# Shaping a Minibinder Against an ArsR Family Regulator

The target is an ArsR family transcriptional regulator from Nitrososphaerota, possibly just one domain of it: MTYRVRISVGGLEIELEGDREFIEEKFSDLSWLDKVLEKIKAHESIKQVELIGEKMSFTEYVDEIEPETHPQRFLTIAYYLHKHEGKDVTYDDVKEYYQRVRWPMPKNLSDVMSDLIKDGYMEEAGRREGKKTFRILRKGIKYVESKFRGEER

The starting binder has 64 residues: SDYEIEKDKDGNIEINAYSIESLIKVLKKYIKKYEEAEKNGKELTPPERAILVITAIVFEKLIQ

The binder's second strand pairs with the target strand running from Arg4 to Ser8. Its two helices cover the neighboring sheet and target helices, including Phe27, Trp32, Val36 and Ile40.

Every structure and binding verdict here comes from computation rather than experiment. Each step mutates the incumbent, the best binder so far, and is judged against it.

## Step 1

We change isoleucine 13 to valine, isoleucine 24 to arginine, isoleucine 31 to alanine and isoleucine 54 to aspartate. The predicted grip is far looser.

No reliable complex emerges. Binder Ile54 normally rests on target Val5 and Leu16, where a charge is probably costly, but the other mutations also disturb hydrophobic contacts.

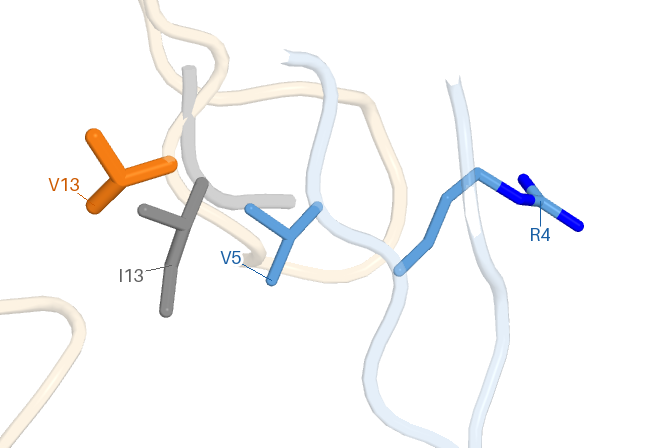
Isoleucine 13 to valine, overlaid on the incumbent's pose near target Arg4 and Val5, with the old side chain gray, the new orange and target residues blue. Dashes in these pictures mark polar contacts in a single prediction; a bond that most other predictions lack is treated as absent in the text.

## Step 2

We change glutamate 21 to aspartate, isoleucine 31 to leucine, isoleucine 54 to serine and isoleucine 63 to arginine. For predicted binding, this is harmful.

The first two mutations preserve their contacts. Binder Ser54, however, no longer reaches target Leu16, and binder Arg63 leaves target Lys39. Lost hydrophobic packing is a plausible cause.

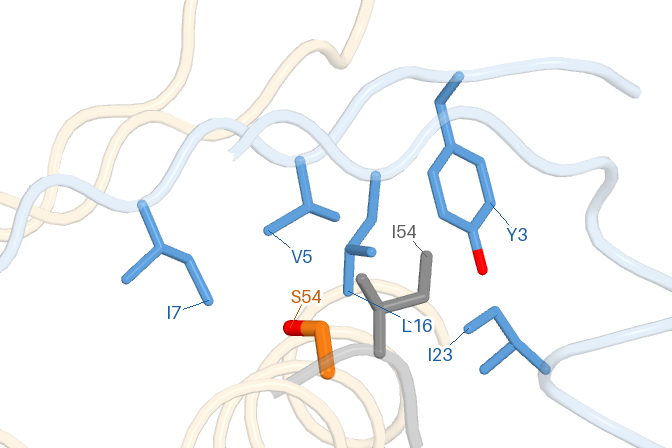
Isoleucine 54 to serine, with target Val5, Leu16 and Ile23.

## Step 3

Next come tyrosine 18 to phenylalanine, alanine 50 to glycine and leucine 62 to phenylalanine. The combination is likely a setback.

Binder Phe62 adds target Ile7 to its partners, but binder Gly50 only grazes target Tyr3 and Ile23, and the strand pairing loosens at target Arg6. Glycine may also weaken the second helix.

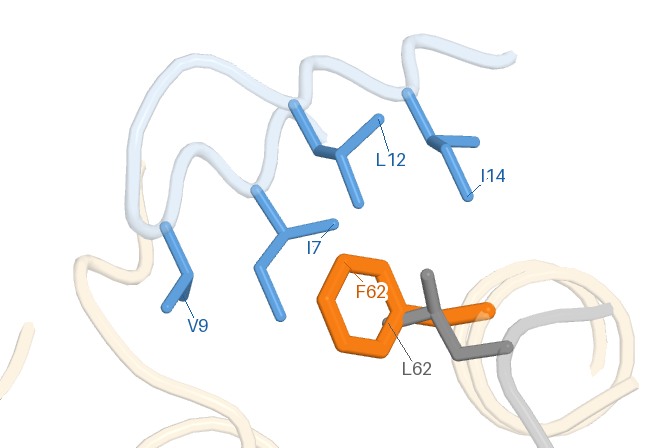
Leucine 62 to phenylalanine, with target Ile7, Val9 and Ile14.

## Step 4

We change isoleucine 24 to lysine, tyrosine 34 to valine, alanine 50 to leucine and isoleucine 54 to lysine. The computed verdict is strongly destabilizing for binding.

Binder positions 24 and 34 give up target Ile40, Phe27 and Leu30. Binder Lys54 hydrogen-bonds to the backbone of target Glu17, but brings charge into nonpolar surroundings, which may outweigh that gain.

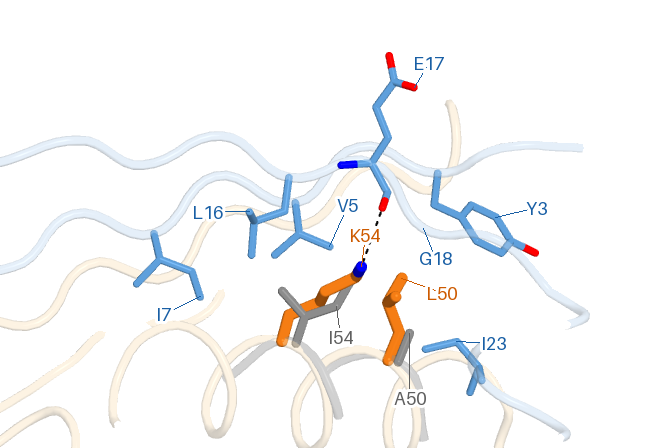
Isoleucine 54 to lysine and alanine 50 to leucine, with target Tyr3, Val5, Leu16 and Glu17.

## Step 5

With isoleucine 20 to threonine, tyrosine 34 to leucine and leucine 62 to alanine, the modelled grip is looser.

Binder Thr20 still meets target His43. Binder Leu34 loses target Leu30, however, and binder Ala62 falls short of target Val9 and Ile14. The smaller side chains probably leave hydrophobic surface uncovered.

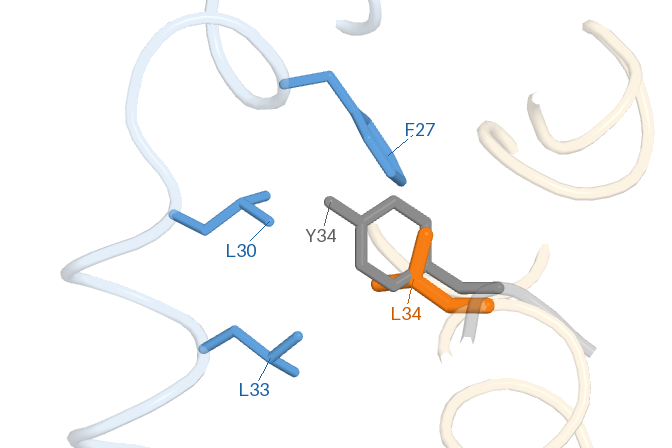
Tyrosine 34 to leucine, with target Phe27, Leu30 and Leu33.

## Step 6

We change asparagine 12 to glutamine, isoleucine 20 to leucine, isoleucine 24 to serine and isoleucine 54 to tyrosine. For predicted binding, this is very harmful.

Binder Tyr54 gains target Phe22 and Ile23 and a hydrogen bond to the Gly18 backbone. Meanwhile, the first helix loses much of its hold on target Ile40 and His43. That loss could mask any benefit from the ring.

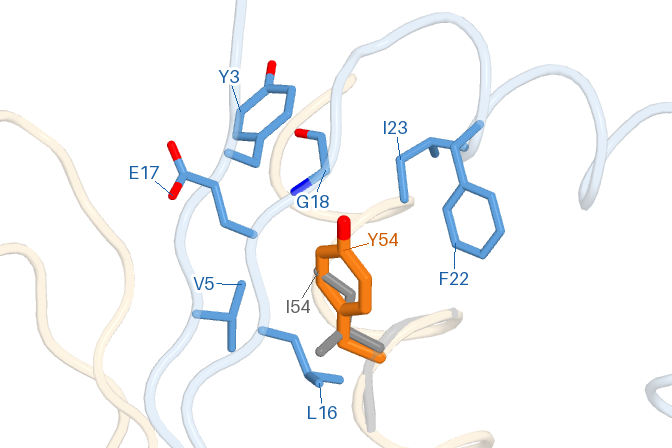
Isoleucine 54 to tyrosine, with the old binder overlaid on the new pose near target Leu16, Gly18 and Phe22.

## Step 7

Together, isoleucine 13 to glutamine, arginine 49 to glutamate and isoleucine 57 to threonine are likely a major setback.

Binder Gln13 loses its backbone bonds to target Arg4 and Arg6, and the pairing at target Ser8 weakens too. Binder Thr57 lets go of target Phe22. The fraying strand may explain much of the decline.

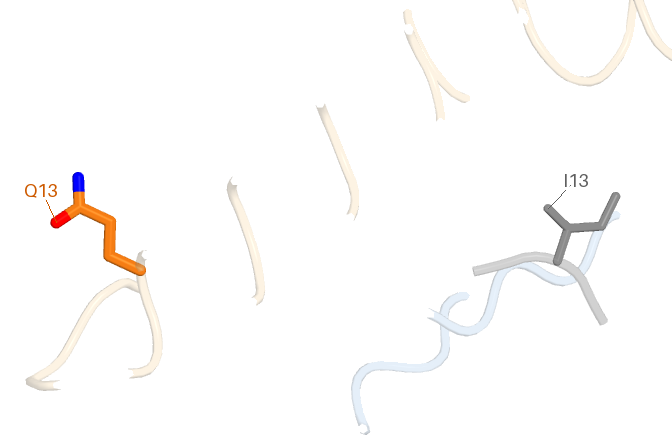
Isoleucine 13 to glutamine, with the old binder overlaid on the new pose and no target residue near enough to draw.

## Step 8

We change asparagine 12 to aspartate, serine 19 to aspartate and isoleucine 54 to phenylalanine. The computed verdict is stabilizing for binding.

Binder Asp12 forms a salt bridge with target Arg4, while binder Asp19 stays peripheral. Binder Phe54 keeps target Val5 and Leu16 and adds Tyr3, Glu17, Phe22 and Ile23, apparently filling the pocket better. Either gain could contribute, and all three mutations enter the incumbent.

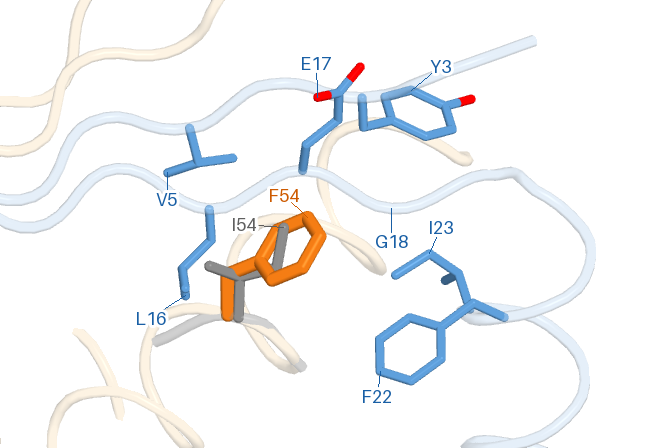
Isoleucine 54 to phenylalanine, with target Val5, Leu16, Phe22 and Ile23.

## Step 9

With lysine 28 to arginine, proline 47 to asparagine and glutamate 60 to proline, the predicted grip is much looser.

The complex cannot be placed with confidence. Arginine could in principle preserve the salt bridge to target Glu44. Binder Pro60 is more suspect, since proline interrupts helical hydrogen bonding, here beside target Val36 and Lys39.

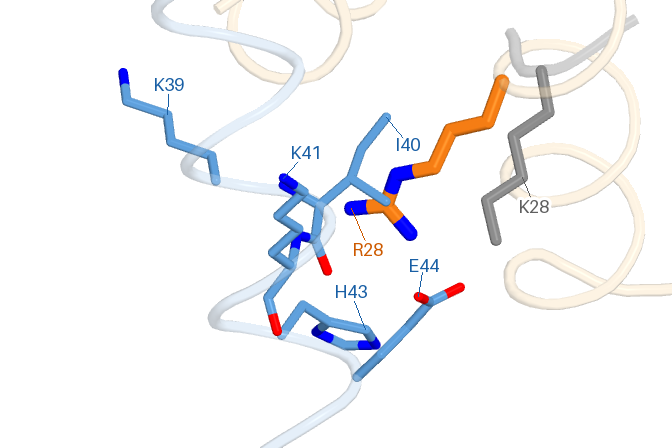
Lysine 28 to arginine, overlaid on the incumbent's pose near target His43 and Glu44.

## Step 10

We change isoleucine 13 to leucine, isoleucine 31 to glutamate, phenylalanine 54 to leucine and phenylalanine 59 to serine. For modelled binding, this is severely harmful.

There is no trustworthy structure to inspect. In the incumbent, binder Ile31 covers target Leu33 and Leu37, and binder Phe59 covers target Val36, Lys39 and Ile40. Polar replacements probably suit these patches poorly.

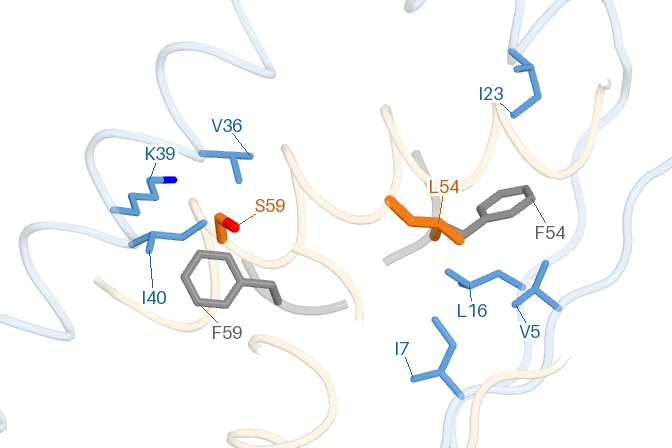
Phenylalanine 54 to leucine and phenylalanine 59 to serine, overlaid on the incumbent's pose near target Leu16, Val36 and Ile40.

## Step 11

Next come isoleucine 15 to tyrosine, tyrosine 34 to serine, leucine 44 to serine and glutamate 60 to threonine. This is likely a large setback.

The binding arrangement becomes uncertain. Both serines replace side chains that cover target Phe27, and binder Tyr15 may crowd the paired strands at target Val5 and Ile7.

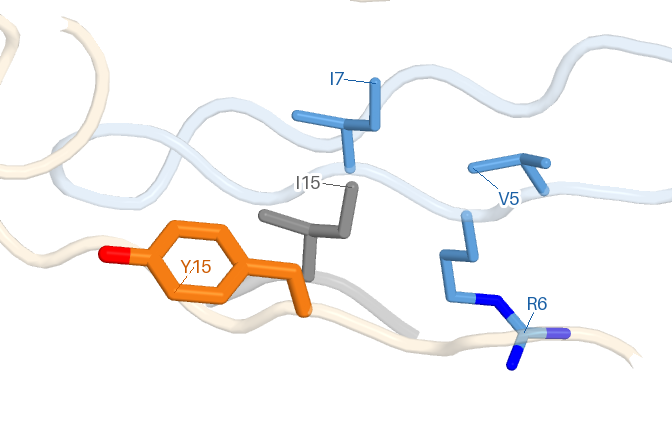
Isoleucine 15 to tyrosine, overlaid on the incumbent's pose near target Val5, Arg6 and Ile7.

## Step 12

We change asparagine 16 to threonine, isoleucine 20 to leucine and alanine 50 to methionine. The computed verdict is roughly neutral for binding.

Binder Met50 reaches target Val5 as well as Tyr3. However, binder Leu20 only brushes target His43, and binder Ile57 and Val58 lose target Leu16. Gains and losses may cancel, and the incumbent stays.

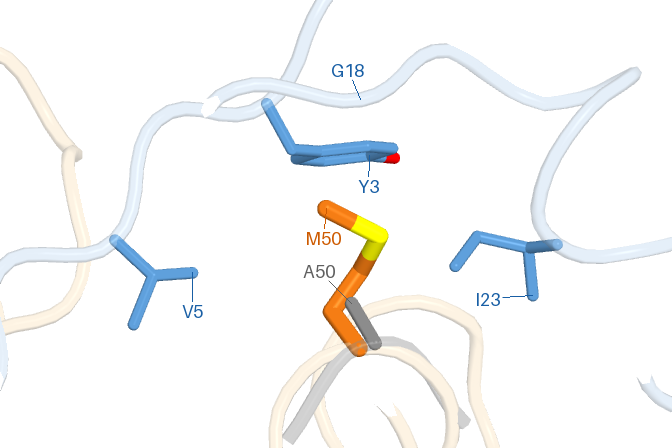
Alanine 50 to methionine, with target Tyr3 and Val5.

## Step 13

With leucine 23 to arginine, proline 47 to glycine and arginine 49 to glutamate, the expected grip is far looser.

No dependable pose results. Binder Leu23 normally lies against target Val9, where a long, charged side chain is probably hard to accommodate. The other mutations, near target Tyr3 and Phe27, may share the blame.

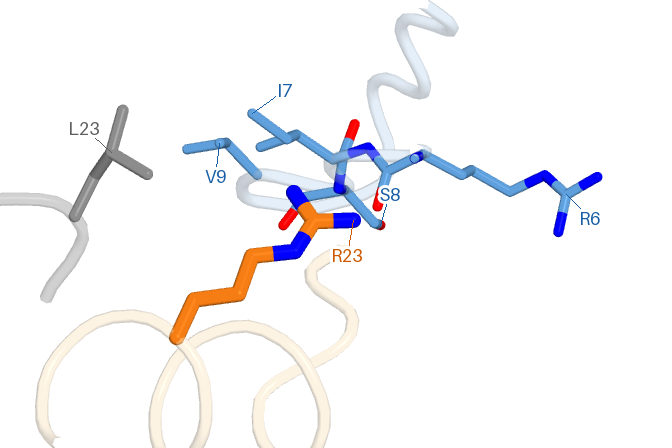
Leucine 23 to arginine, overlaid on the incumbent's pose near target Ile7, Ser8 and Val9.

## Step 14

We change alanine 17 to isoleucine, arginine 49 to proline, valine 58 to leucine and glutamate 60 to arginine. For predicted binding, this is highly damaging.

Without a credible complex, we can only infer causes. Binder Pro49 may distort its helix, and binder Arg60 puts like charge beside target Lys39. The other two add bulk against the target's sheet.

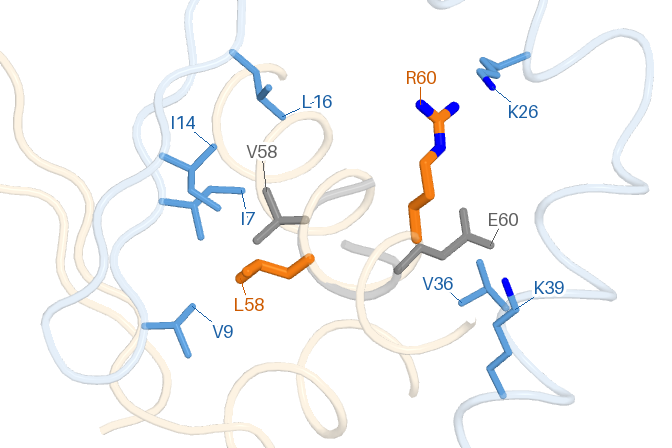
Valine 58 to leucine and glutamate 60 to arginine, overlaid on the incumbent's pose near target Ile7, Ile14 and Lys39.

## Step 15

Together, aspartate 12 to asparagine, valine 58 to alanine and glutamate 60 to leucine are likely a wash.

The salt bridges to target Arg4 and Lys39 disappear, and binder Ala58 retains only target Ile7. Binder Leu60 lies against target Val36 and Lys39, perhaps compensating. Neither bridge appears essential, but the incumbent stays.

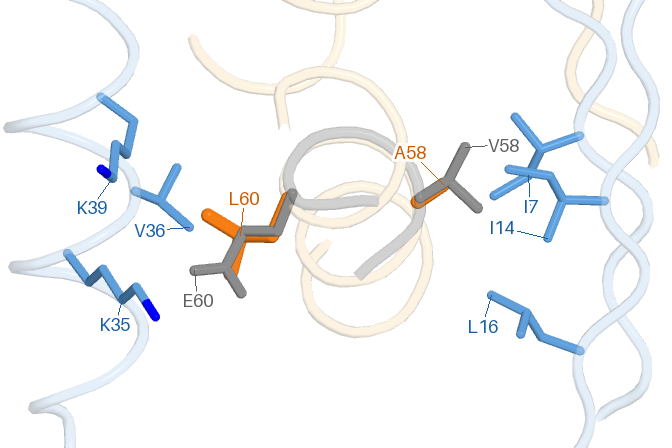
Valine 58 to alanine and glutamate 60 to leucine, with target Ile7, Val36 and Lys39.

## Step 16

We change lysine 28 to tyrosine, proline 47 to methionine and valine 58 to isoleucine. The computed verdict is strongly destabilizing for binding.

Binder Tyr28 trades the salt bridge with target Glu44 for contact with target Val49, and binder Ile58 loses target Ile7. These modest shifts do not fully explain so large a drop.

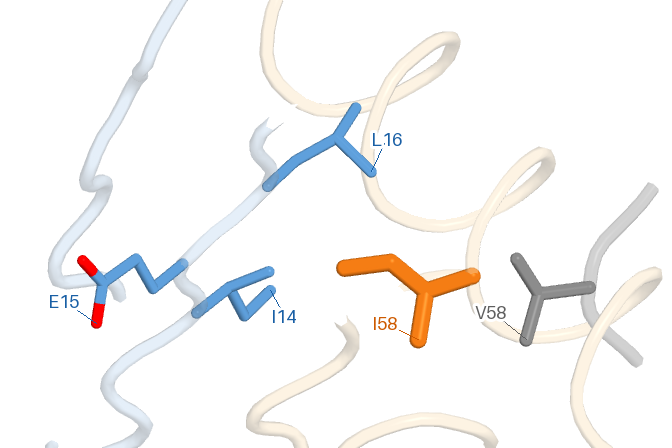
Valine 58 to isoleucine, with the old binder overlaid on the new pose near target Ile14 and Leu16.

## Step 17

With isoleucine 13 to aspartate, proline 46 to aspartate, proline 47 to alanine and alanine 50 to methionine, the predicted grip is tighter.

Binder Asp46 hydrogen-bonds to target Tyr3 and forms a salt bridge with target Arg20, where proline made little contact. Binder Met50 now spreads across target Tyr3, Gly18, Phe22 and Ile23. Binder Asp13 keeps its backbone bond to target Arg6 but loses the one to Arg4.

Methionine brings no net gain in step 12, so its benefit, if any, seems to depend on context. All four mutations enter the incumbent.

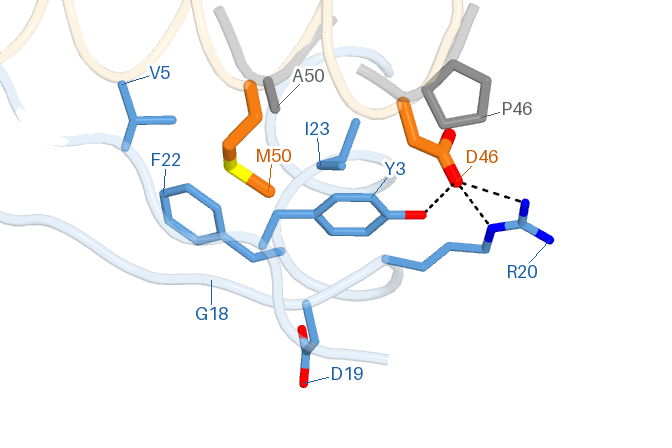
Alanine 50 to methionine and proline 46 to aspartate, with target Tyr3, Arg20, Phe22 and Ile23.

## Step 18

We change aspartate 19 to glutamine, phenylalanine 54 to leucine and glutamate 60 to aspartate. For predicted binding, this is very harmful.

The binder shifts and loses its backbone pairing with target Arg6. Binder Leu54 leaves target Leu16, Glu17 and Phe22 for Ile7 and Phe27, while binder Asp60 still pairs with target Lys39. The missing ring may have helped set the binder's position.

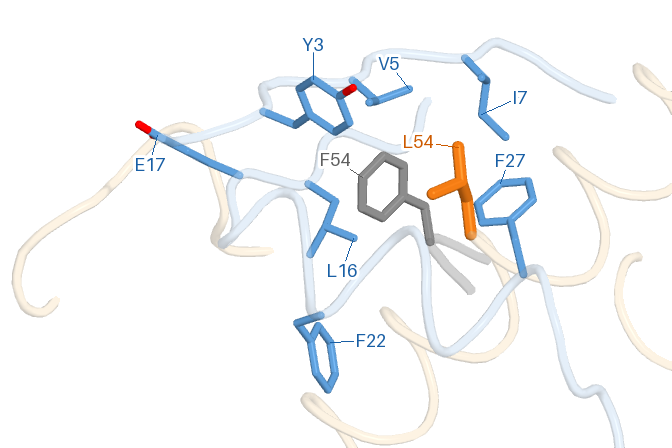
Phenylalanine 54 to leucine, with target Ile7, Leu16, Phe22 and Phe27.

## What the target asks of a binder

The best design carries the mutations of steps 8 and 17, has a confidently modelled interface, and is predicted to bind far better than the start: SDYEIEKDKDGDDEINAYDIESLIKVLKKYIKKYEEAEKNGKELTDAERMILVFTAIVFEKLIQ

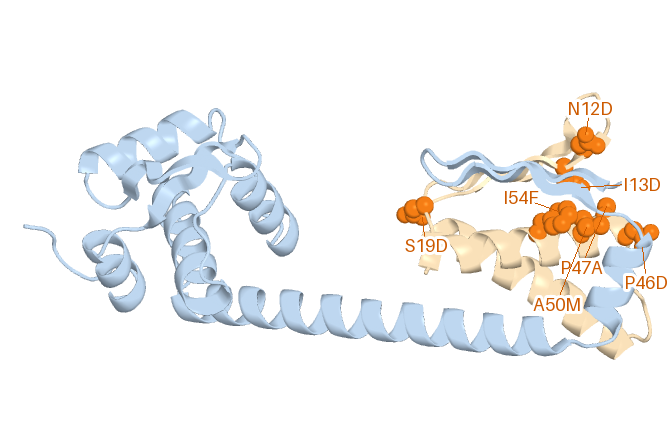
The final complex, with the target pale blue, the binder pale orange and side chains that differ from the start as orange spheres.

No mutation is tested alone, so these lessons are inferences. The predictions favor a binder strand whose residues 13, 15 and 17 pair with the target backbone from Arg6 to Gly10. They favor phenylalanine at binder position 54, against target Val5, Leu16 and Phe22, with methionine fitting alongside at 50. Binder positions 23, 24, 31, 34, 59 and 62 appear to need substantial hydrophobic side chains, while 58 appears to prefer a small one.

At the rim, the favored design pairs binder Asp46 with target Arg20 and binder Lys28 with target Glu44. The charges at binder positions 12 and 60 look more negotiable. The predictions argue against small or charged residues at 54, polar replacements on the hydrophobic patches, prolines introduced into the second helix, and extra bulk at 15 or 58.